# Fitting an antibody Fv to a helical site on a DUF5133 protein

An arginine in one of the target's helices stood out at this site, because both antibody chains converged on it with packing, hydrogen bonds and a salt bridge. The target was a DUF5133 domain-containing protein from Streptomyces. Every structure and binding effect described here was computed, not measured.

Target sequence: MLLPDKPQVAFLLERYRAWERLMLANPSNGTVRGRFEDTAYTLCVLMGRRSAREAALAAEHYLGTRKSPCTVSDPLG

Starting Fv: VH: QVQLQQSGPRLVRPSQTLSLTCAISGDSITSRGIHWNWIRQSPSRGLEWLGYTGYGSSFYNDYAVSVKSRITVNPDTSRNQFTLQLNSVTPEDTALYYCARGDNREGFDYWGQGTLVTVSS VL: QSALTQPASVSGSPGQSITISCTGTSSDIGRGNSVSWYQQHPDKAPKVLLYYVSSRPSGVSSRFSGSKSGNTASLTISGLQAEDQADYHCSSEDSSGRYVFGGGTKLTVL

Predicted structure:
Amino acid sequence: MLLPDKPQVAFLLERYRAWERLMLANPSNGTVRGRFEDTAYTLCVLMGRRSAREAALAAEHYLGTRKSPCTVSDPLG
Amino acid sequence: QVQLQQSGPRLVRPSQTLSLTCAISGDSITSRGIHWNWIRQSPSRGLEWLGYTGYGSSFYNDYAVSVKSRITVNPDTSRNQFTLQLNSVTPEDTALYYCARGDNREGFDYWGQGTLVTVSS
Amino acid sequence: QSALTQPASVSGSPGQSITISCTGTSSDIGRGNSVSWYQQHPDKAPKVLLYYVSSRPSGVSSRFSGSKSGNTASLTISGLQAEDQADYHCSSEDSSGRYVFGGGTKLTVL
Repeated sequence: MLLPDKPQVAFLLERYRAWERLMLANPSNGTVRGRFEDTAYTLCVLMGRRSAREAALAAEHYLGTRKSPCTVSDPLG
Repeated sequence: QVQLQQSGPRLVRPSQTLSLTCAISGDSITSRGIHWNWIRQSPSRGLEWLGYTGYGSSFYNDYAVSVKSRITVNPDTSRNQFTLQLNSVTPEDTALYYCARGDNREGFDYWGQGTLVTVSS
Repeated sequence: QSALTQPASVSGSPGQSITISCTGTSSDIGRGNSVSWYQQHPDKAPKVLLYYVSSRPSGVSSRFSGSKSGNTASLTISGLQAEDQADYHCSSEDSSGRYVFGGGTKLTVL
């Protein structure tokens, strides 16, 4: 599997989140809904996921912008 | 192979409506992740994006602020084409008009041949 | 009045490298916005050279490269050839999801 271009992933994720906020604020606006659906689809294709939620999580993980749980592990020899 | 073929009149009188058609082959007007755009070019303004139609759960549009009060871009799924209607034209609307496919990830990757439209009495 | 500012003209000799700038604002270039570049020969439609700042479509020479710093994107053409003589346009998608173009740059090659 080829790794997606990180600047492209970051831009598409930023756009997806921006349109998601607009969609939540303007749920009956057809243009806003269309642009949100468009960004969701594009992010799904880029990240190879079937849902926008999974695609966004994968993008965040790939970019290192989603906090991982802090794991304190004992050293092993 | 994606191709865009433009048609429409080349002379329009002031105050009339400019109408152009772009026929799509090798792709579908309902393709997801694609915007079907109109862009014009003049010596004084360079390239100027005018608007698009795109498809999701239904067709949606967006338009440049400078023309949004006068412009409509209409899809036609049965003919796999889209049209530009620009109302109340003036000589400042004289330009070379292009249709173009906008891929969300790859920019304007396919362009029509261009139609030089003159707005004159 | 273009939304993005490009130099009106640039010139170079065969074999040299040149850079064309495209300057906007944080809302159209500086906030992770995509930037694309188009080559246009006389009487021809524009042809995409680069998208997402630095990505090349299949079939576009590696002599064309792109970068962005702050509110300025740059197209660099290395190893200039006579056929590179053309107009070059930058474009971006602004924060409202609308497209904007630069004023264009005429490249002359000796």

H: and L: mark the antibody's heavy and light chains, and residues without a prefix belong to the target. Numbering is sequential along each chain and follows no antibody scheme.

That arginine, Arg35, lay against H:His35 and H:Tyr60 and hydrogen-bonded to H:Tyr52 and the backbone of L:Gly97. L:Glu93 formed salt bridges with it and with Arg15. Nearby, the heavy chain met the acidic Glu37 and Asp38, along with Tyr41 and Thr42, while the light chain covered Phe11. Each mutant was built on and compared with the template, meaning the best design so far.

## 1. H:Gly56Lys

H:Gly56Lys was strongly disfavored by the calculation. The CDR-H2 glycine had only grazed Glu37, and the mutant could not be placed reliably on the target. Lysine complements glutamate in charge, but its long side chain may have lacked room.

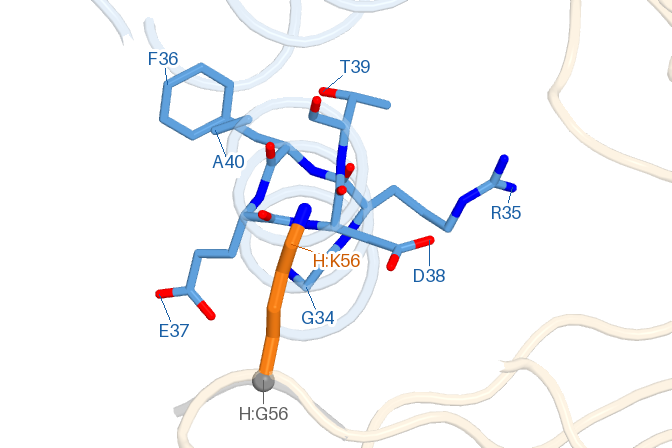
H:Gly56Lys laid onto the template's pose near Gly34, Glu37 and Asp38, with the old residue gray, the new one orange and the target's residues blue. Throughout, dashed lines are the polar contacts of just the one model drawn; the discussion ignores those that don't recur across predictions.

## 2. H:Asn104Tyr

H:Asn104Tyr scored about level with the template and was not kept. This CDR-H3 position exchanged a hydrogen bond to Thr42 for packing against Thr42 and Val45, apparently an even trade.

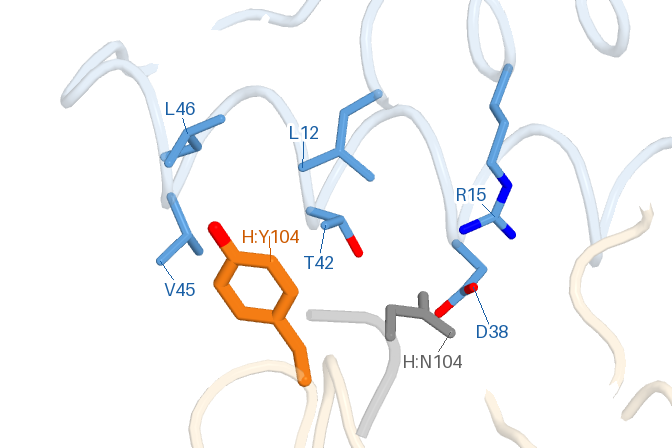
H:Asn104Tyr with Arg15, Thr42 and Val45.

## 3. L:Gly32Ser

With L:Gly32Ser, predicted affinity was essentially unchanged. The CDR-L1 glycine had skimmed Phe11 and Glu14. Serine rested more fully against Phe11 without evident benefit, and glycine stayed.

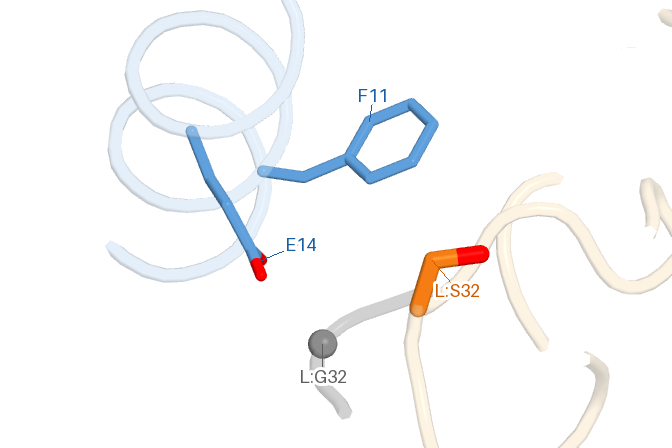
L:Gly32Ser beside Phe11 and Glu14.

## 4. H:Ile34Val, H:Tyr55Gln and H:Gly56Ser

Together, H:Ile34Val, H:Tyr55Gln and H:Gly56Ser were predicted to stabilize the complex, and all three entered the template. In CDR-H1, valine brushed Asp38 just as isoleucine had. H:Gln55 came marginally within reach of Asp38, where tyrosine had made no lasting target contact.

H:Ser56 turned glycine's glancing contact into packing against Gly34 and Glu37, with a hydrogen bond to Glu37. A small hydroxyl side chain suits a nearby carboxylate, but the gain could be assigned only to the group.

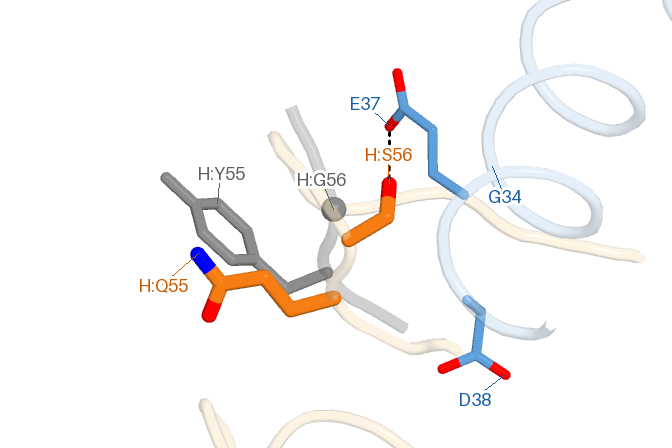
H:Gly56Ser and H:Tyr55Gln with Gly34, Glu37 and Asp38.

## 5. H:Ser56Lys, H:Asn104Thr and L:Tyr52Thr

The mutant carrying H:Ser56Lys, H:Asn104Thr and L:Tyr52Thr scored far below the template. The old residues had supplied hydrogen bonds to Glu37 and Thr42 and packing against Gln8 and Phe11, and no dependable pose emerged with the new ones. Lysine was a suspect after mutant 1, although the other replacements may have contributed.

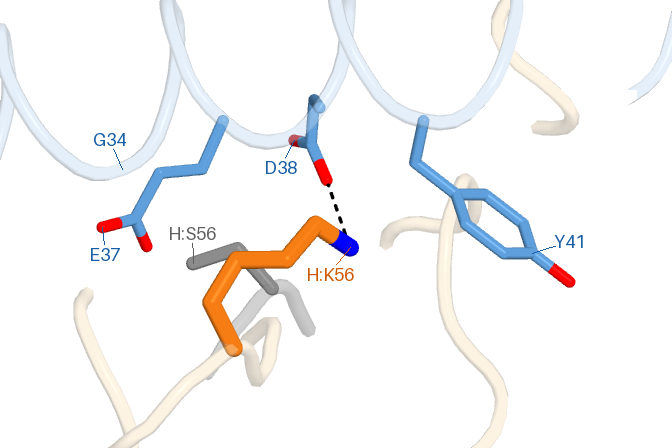
H:Ser56Lys near Gly34, Glu37, Asp38 and Tyr41.

## 6. H:Ser56Asn

Predicted affinity was lower with H:Ser56Asn, so serine remained. Asparagine still lay against Glu37 and hydrogen-bonded to its backbone, but lost the packing with Gly34. Glycine leaves a helix's backbone exposed, and the smaller serine probably fitted that surface more closely.

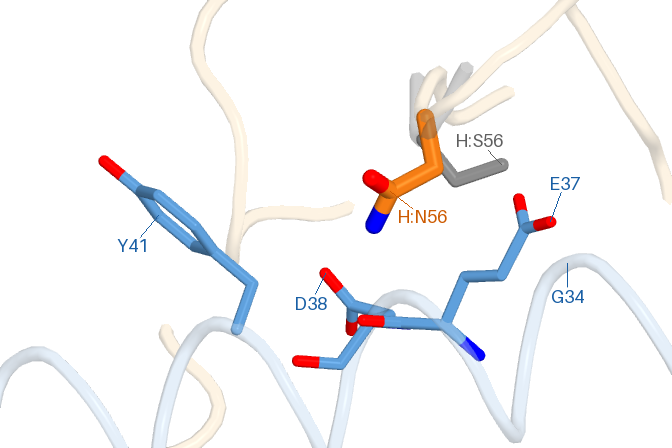
H:Ser56Asn alongside Gly34 and Glu37.

## 7. H:Gly33Asn, H:Ser56Asn and L:Tyr52Thr

The calculation heavily disfavored H:Gly33Asn combined with H:Ser56Asn and L:Tyr52Thr. H:Asn33 turned faint contacts into packing against Asp38 and Tyr41 and a hydrogen bond to Thr42. However, H:Asn104 lost its own bond to Thr42, suggesting competition for that partner.

H:Asn56 gave up Gly34 and the Glu37 hydrogen bond. L:Thr52 kept Phe11, but neither it nor H:Arg105 still packed against Gln8. The losses could not be apportioned among the replacements.

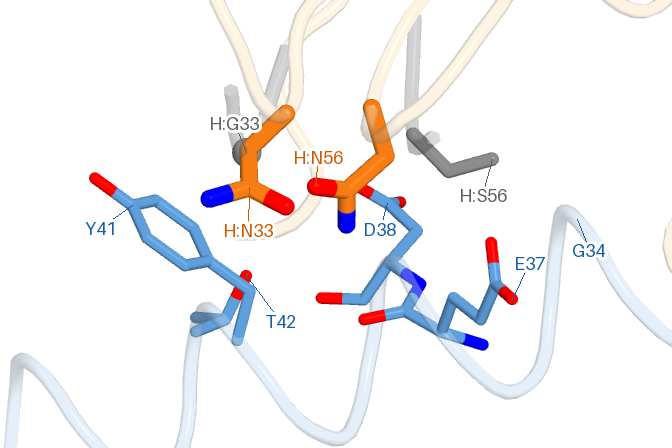
H:Ser56Asn and H:Gly33Asn with Gly34, Glu37, Asp38, Tyr41 and Thr42.

## 8. H:Tyr60Ile

H:Tyr60Ile was predicted to destabilize the complex severely. The CDR-H2 tyrosine had spanned Thr31, Gly34, Arg35 and Asp38, and isoleucine fell short of Asp38. Also lost were H:Ser56 packing and the H:Ser57 backbone hydrogen bond at Glu37, and H:Arg105 packing at Gln8.

New contacts, including a salt bridge from H:Arg32 to Asp38, did not compensate. A branched side chain seemed a poor substitute for a flat ring lying along the helix.

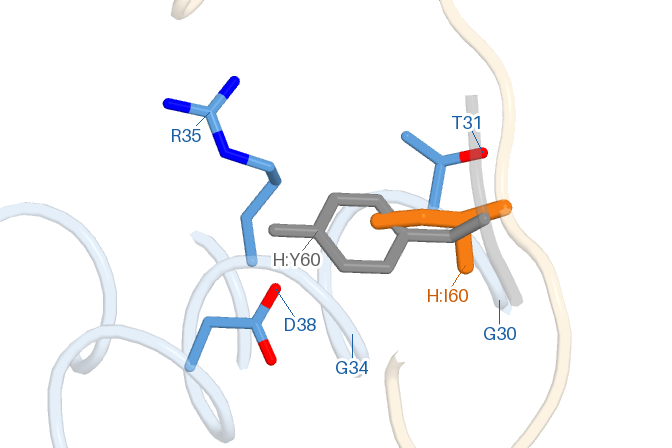
H:Tyr60Ile with Thr31, Gly34, Arg35 and Asp38.

## 9. H:Tyr60Lys

H:Tyr60Lys gave a much lower predicted affinity. With no trustworthy pose, its contacts could not be read. Removing the ring and bringing a positive charge close to Arg35 were both plausible costs.

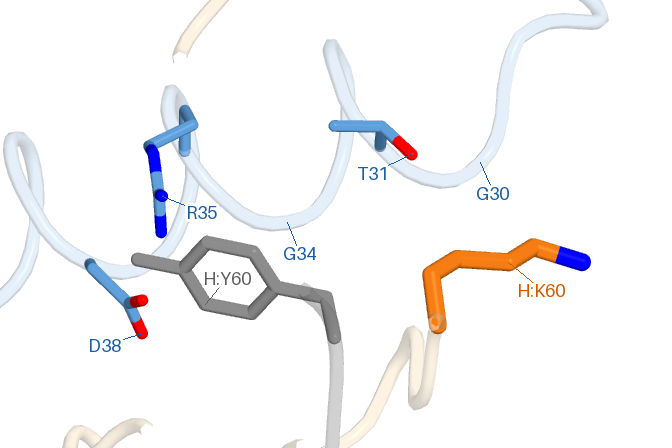
H:Tyr60Lys near Thr31, Gly34, Arg35 and Asp38.

## 10. L:Tyr52Ile

L:Tyr52Ile was favored by the calculation and joined the template. Like tyrosine, isoleucine at this CDR-L2 position packed against Gln8 and Phe11. The gains appeared in CDR-H3, where H:Asn104 settled against Thr42, and H:Arg105 hydrogen-bonded to Gln8 and packed against Leu12. A more compact hydrophobic residue may have satisfied Phe11 while letting that loop sit better.

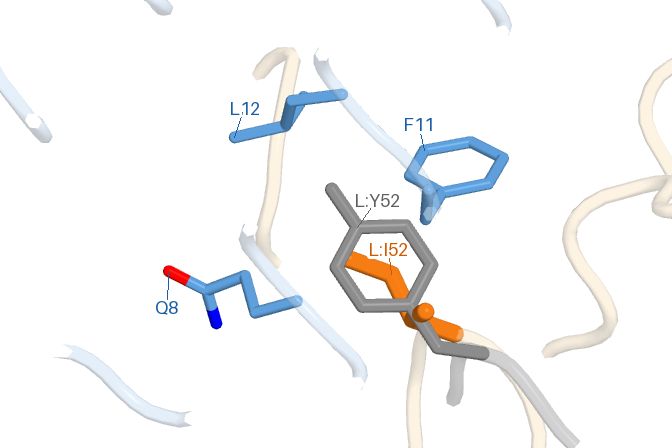
L:Tyr52Ile beside Gln8, Phe11 and Leu12.

## 11. H:Tyr60Asn, L:Gly32Glu and L:Gly97Thr

Predicted affinity was far lower with H:Tyr60Asn, L:Gly32Glu and L:Gly97Thr, and the mutant's position on the target was uncertain. In the template, H:Tyr60 had covered its helix and hydrogen-bonded to Asp38, L:Gly32 had skimmed Phe11 and Glu14, and the L:Gly97 backbone had bonded to Arg35. Mutants 8 and 9 made the missing tyrosine a likely cause, without clearing the other replacements.

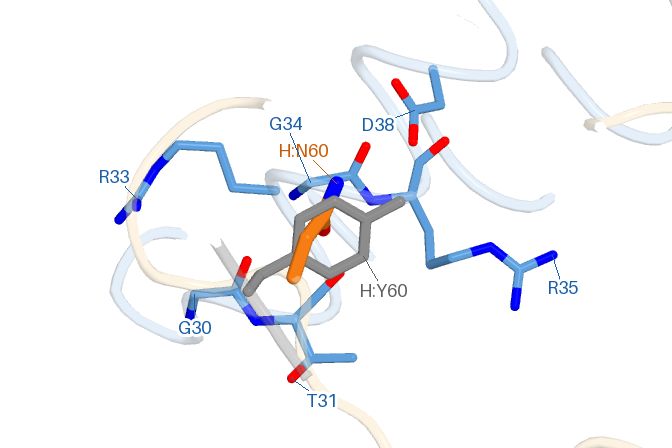
H:Tyr60Asn overlaid on the template's pose by Thr31, Gly34, Arg35 and Asp38.

## 12. H:His35Gln

H:His35Gln scored above the template and was carried forward. The CDR-H1 histidine had packed against Arg35 and hydrogen-bonded to Asp38, whereas glutamine scarcely reached either. These diminished contacts did not explain the improvement.

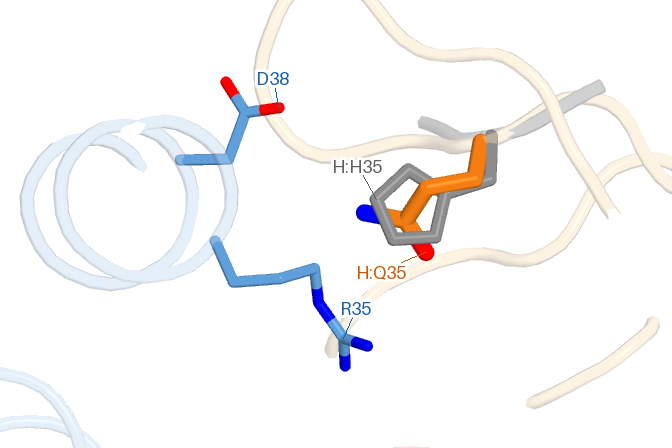
H:His35Gln with Arg35 and Asp38.

## 13. H:Arg32Asp

H:Arg32Asp was predicted to destabilize the complex greatly. The CDR-H1 arginine had leaned on Tyr41, and the mutant yielded no convincing pose. Aspartate probably offered too little surface to that ring, and its charge may have been repelled by Glu37 and Asp38.

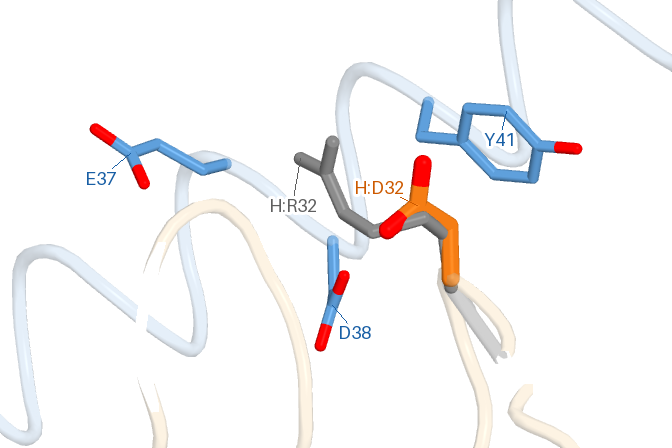
H:Arg32Asp superimposed on the template's pose near Glu37, Asp38 and Tyr41.

## 14. H:Tyr60Glu

H:Tyr60Glu scored far below the template and could not be positioned with confidence. The replacement removed the ring and put a carboxylate where tyrosine had hydrogen-bonded to Asp38. Repulsion was possible, but since isoleucine and lysine had also fared badly, loss of the tyrosine was the simpler explanation.

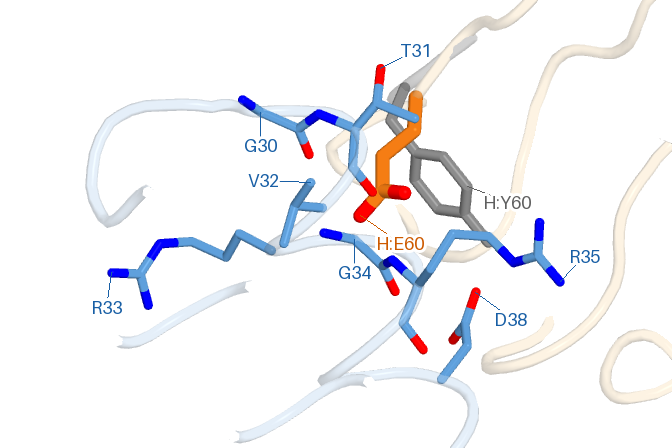
H:Tyr60Glu laid onto the template's pose beside Thr31, Gly34, Arg35 and Asp38.

## 15. L:Gly32Glu

The calculation was roughly indifferent to L:Gly32Glu, and the template kept its glycine. A marginal contact with Phe11 widened to equally marginal ones with Glu14 and Arg15, with no salt bridge. This suggested that the glutamate had not been the main problem in mutant 11.

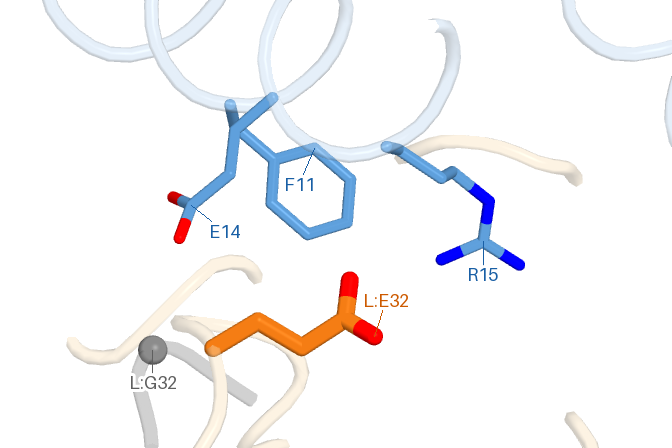
L:Gly32Glu near Phe11, Glu14 and Arg15.

## 16. H:Ser31Thr, H:Asn104Pro and L:Gly32Tyr

Combining H:Ser31Thr, H:Asn104Pro and L:Gly32Tyr was sharply disfavored by the calculation. Neither H:Ser31 nor H:Thr31 engaged the target consistently, and L:Tyr32 lay against Glu14 where glycine had grazed Phe11.

H:Asn104 had hydrogen-bonded to Thr42, to the Asp38 backbone and, through its own backbone, to Arg15. Proline merely packed against Arg15. It cannot donate hydrogen bonds and restricts loop shape, making it the likeliest cause, though it was never tested alone.

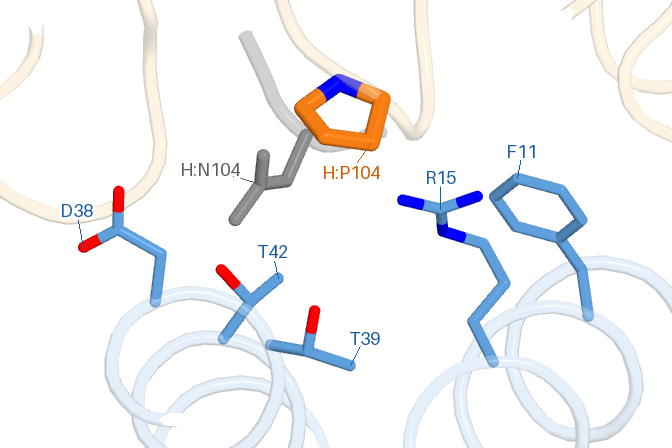
H:Asn104Pro with Arg15, Asp38 and Thr42.

## 17. H:Ser56Gly

H:Ser56Gly left predicted affinity about the same, and serine was retained. Glycine lost the packing with Gly34 and Glu37 and the Glu37 hydrogen bond, while H:Asn104 lost its backbone bond to Arg15. Serine's contacts thus seemed to add little in this background, a reason not to credit them with the gain in mutant 4.

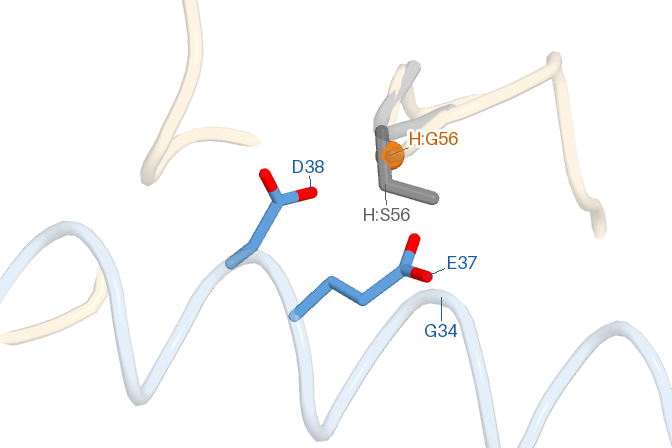
H:Ser56Gly beside Gly34, Glu37 and Asp38.

## What the target wants from a binder

The best design was mutant 12, which carried H:Ile34Val, H:His35Gln, H:Tyr55Gln, H:Gly56Ser and L:Tyr52Ile. It scored far above the starting Fv, and its interface was predicted with confidence.

Final Fv: VH: QVQLQQSGPRLVRPSQTLSLTCAISGDSITSRGVQWNWIRQSPSRGLEWLGYTGQSSSFYNDYAVSVKSRITVNPDTSRNQFTLQLNSVTPEDTALYYCARGDNREGFDYWGQGTLVTVSS VL: QSALTQPASVSGSPGQSITISCTGTSSDIGRGNSVSWYQQHPDKAPKVLLYIVSSRPSGVSSRFSGSKSGNTASLTISGLQAEDQADYHCSSEDSSGRYVFGGGTKLTVL

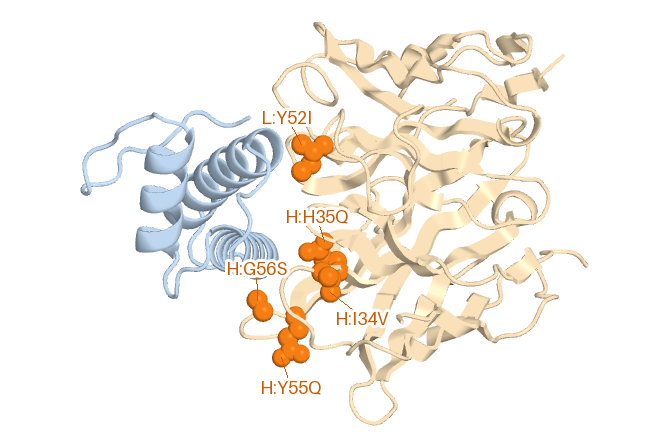
The whole final complex, with the target pale blue, the antibody pale orange and the side chains that differ from the start as orange spheres.

The predictions most clearly favored keeping H:Tyr60 across Thr31, Gly34, Arg35 and Asp38, and the long, basic H:Arg32 against Tyr41. They preferred serine or glycine at H:56, hydrophobic isoleucine over tyrosine at L:52 beside Phe11, and glutamine over histidine at H:35. Asparagine and tyrosine both served at H:104 against Thr42, while L:32 accepted serine or glutamate without gain.

The final model also retained polar contacts from H:Tyr52, L:Glu93 and L:Gly97 to Arg35 and from H:Ser57 to Glu37, although none of these residues was replaced on its own.

The predictions argued against isoleucine or charged residues at H:60, the larger asparagine or lysine at H:56, aspartate at H:32 near the target's acidic patch and, less certainly, proline at H:104.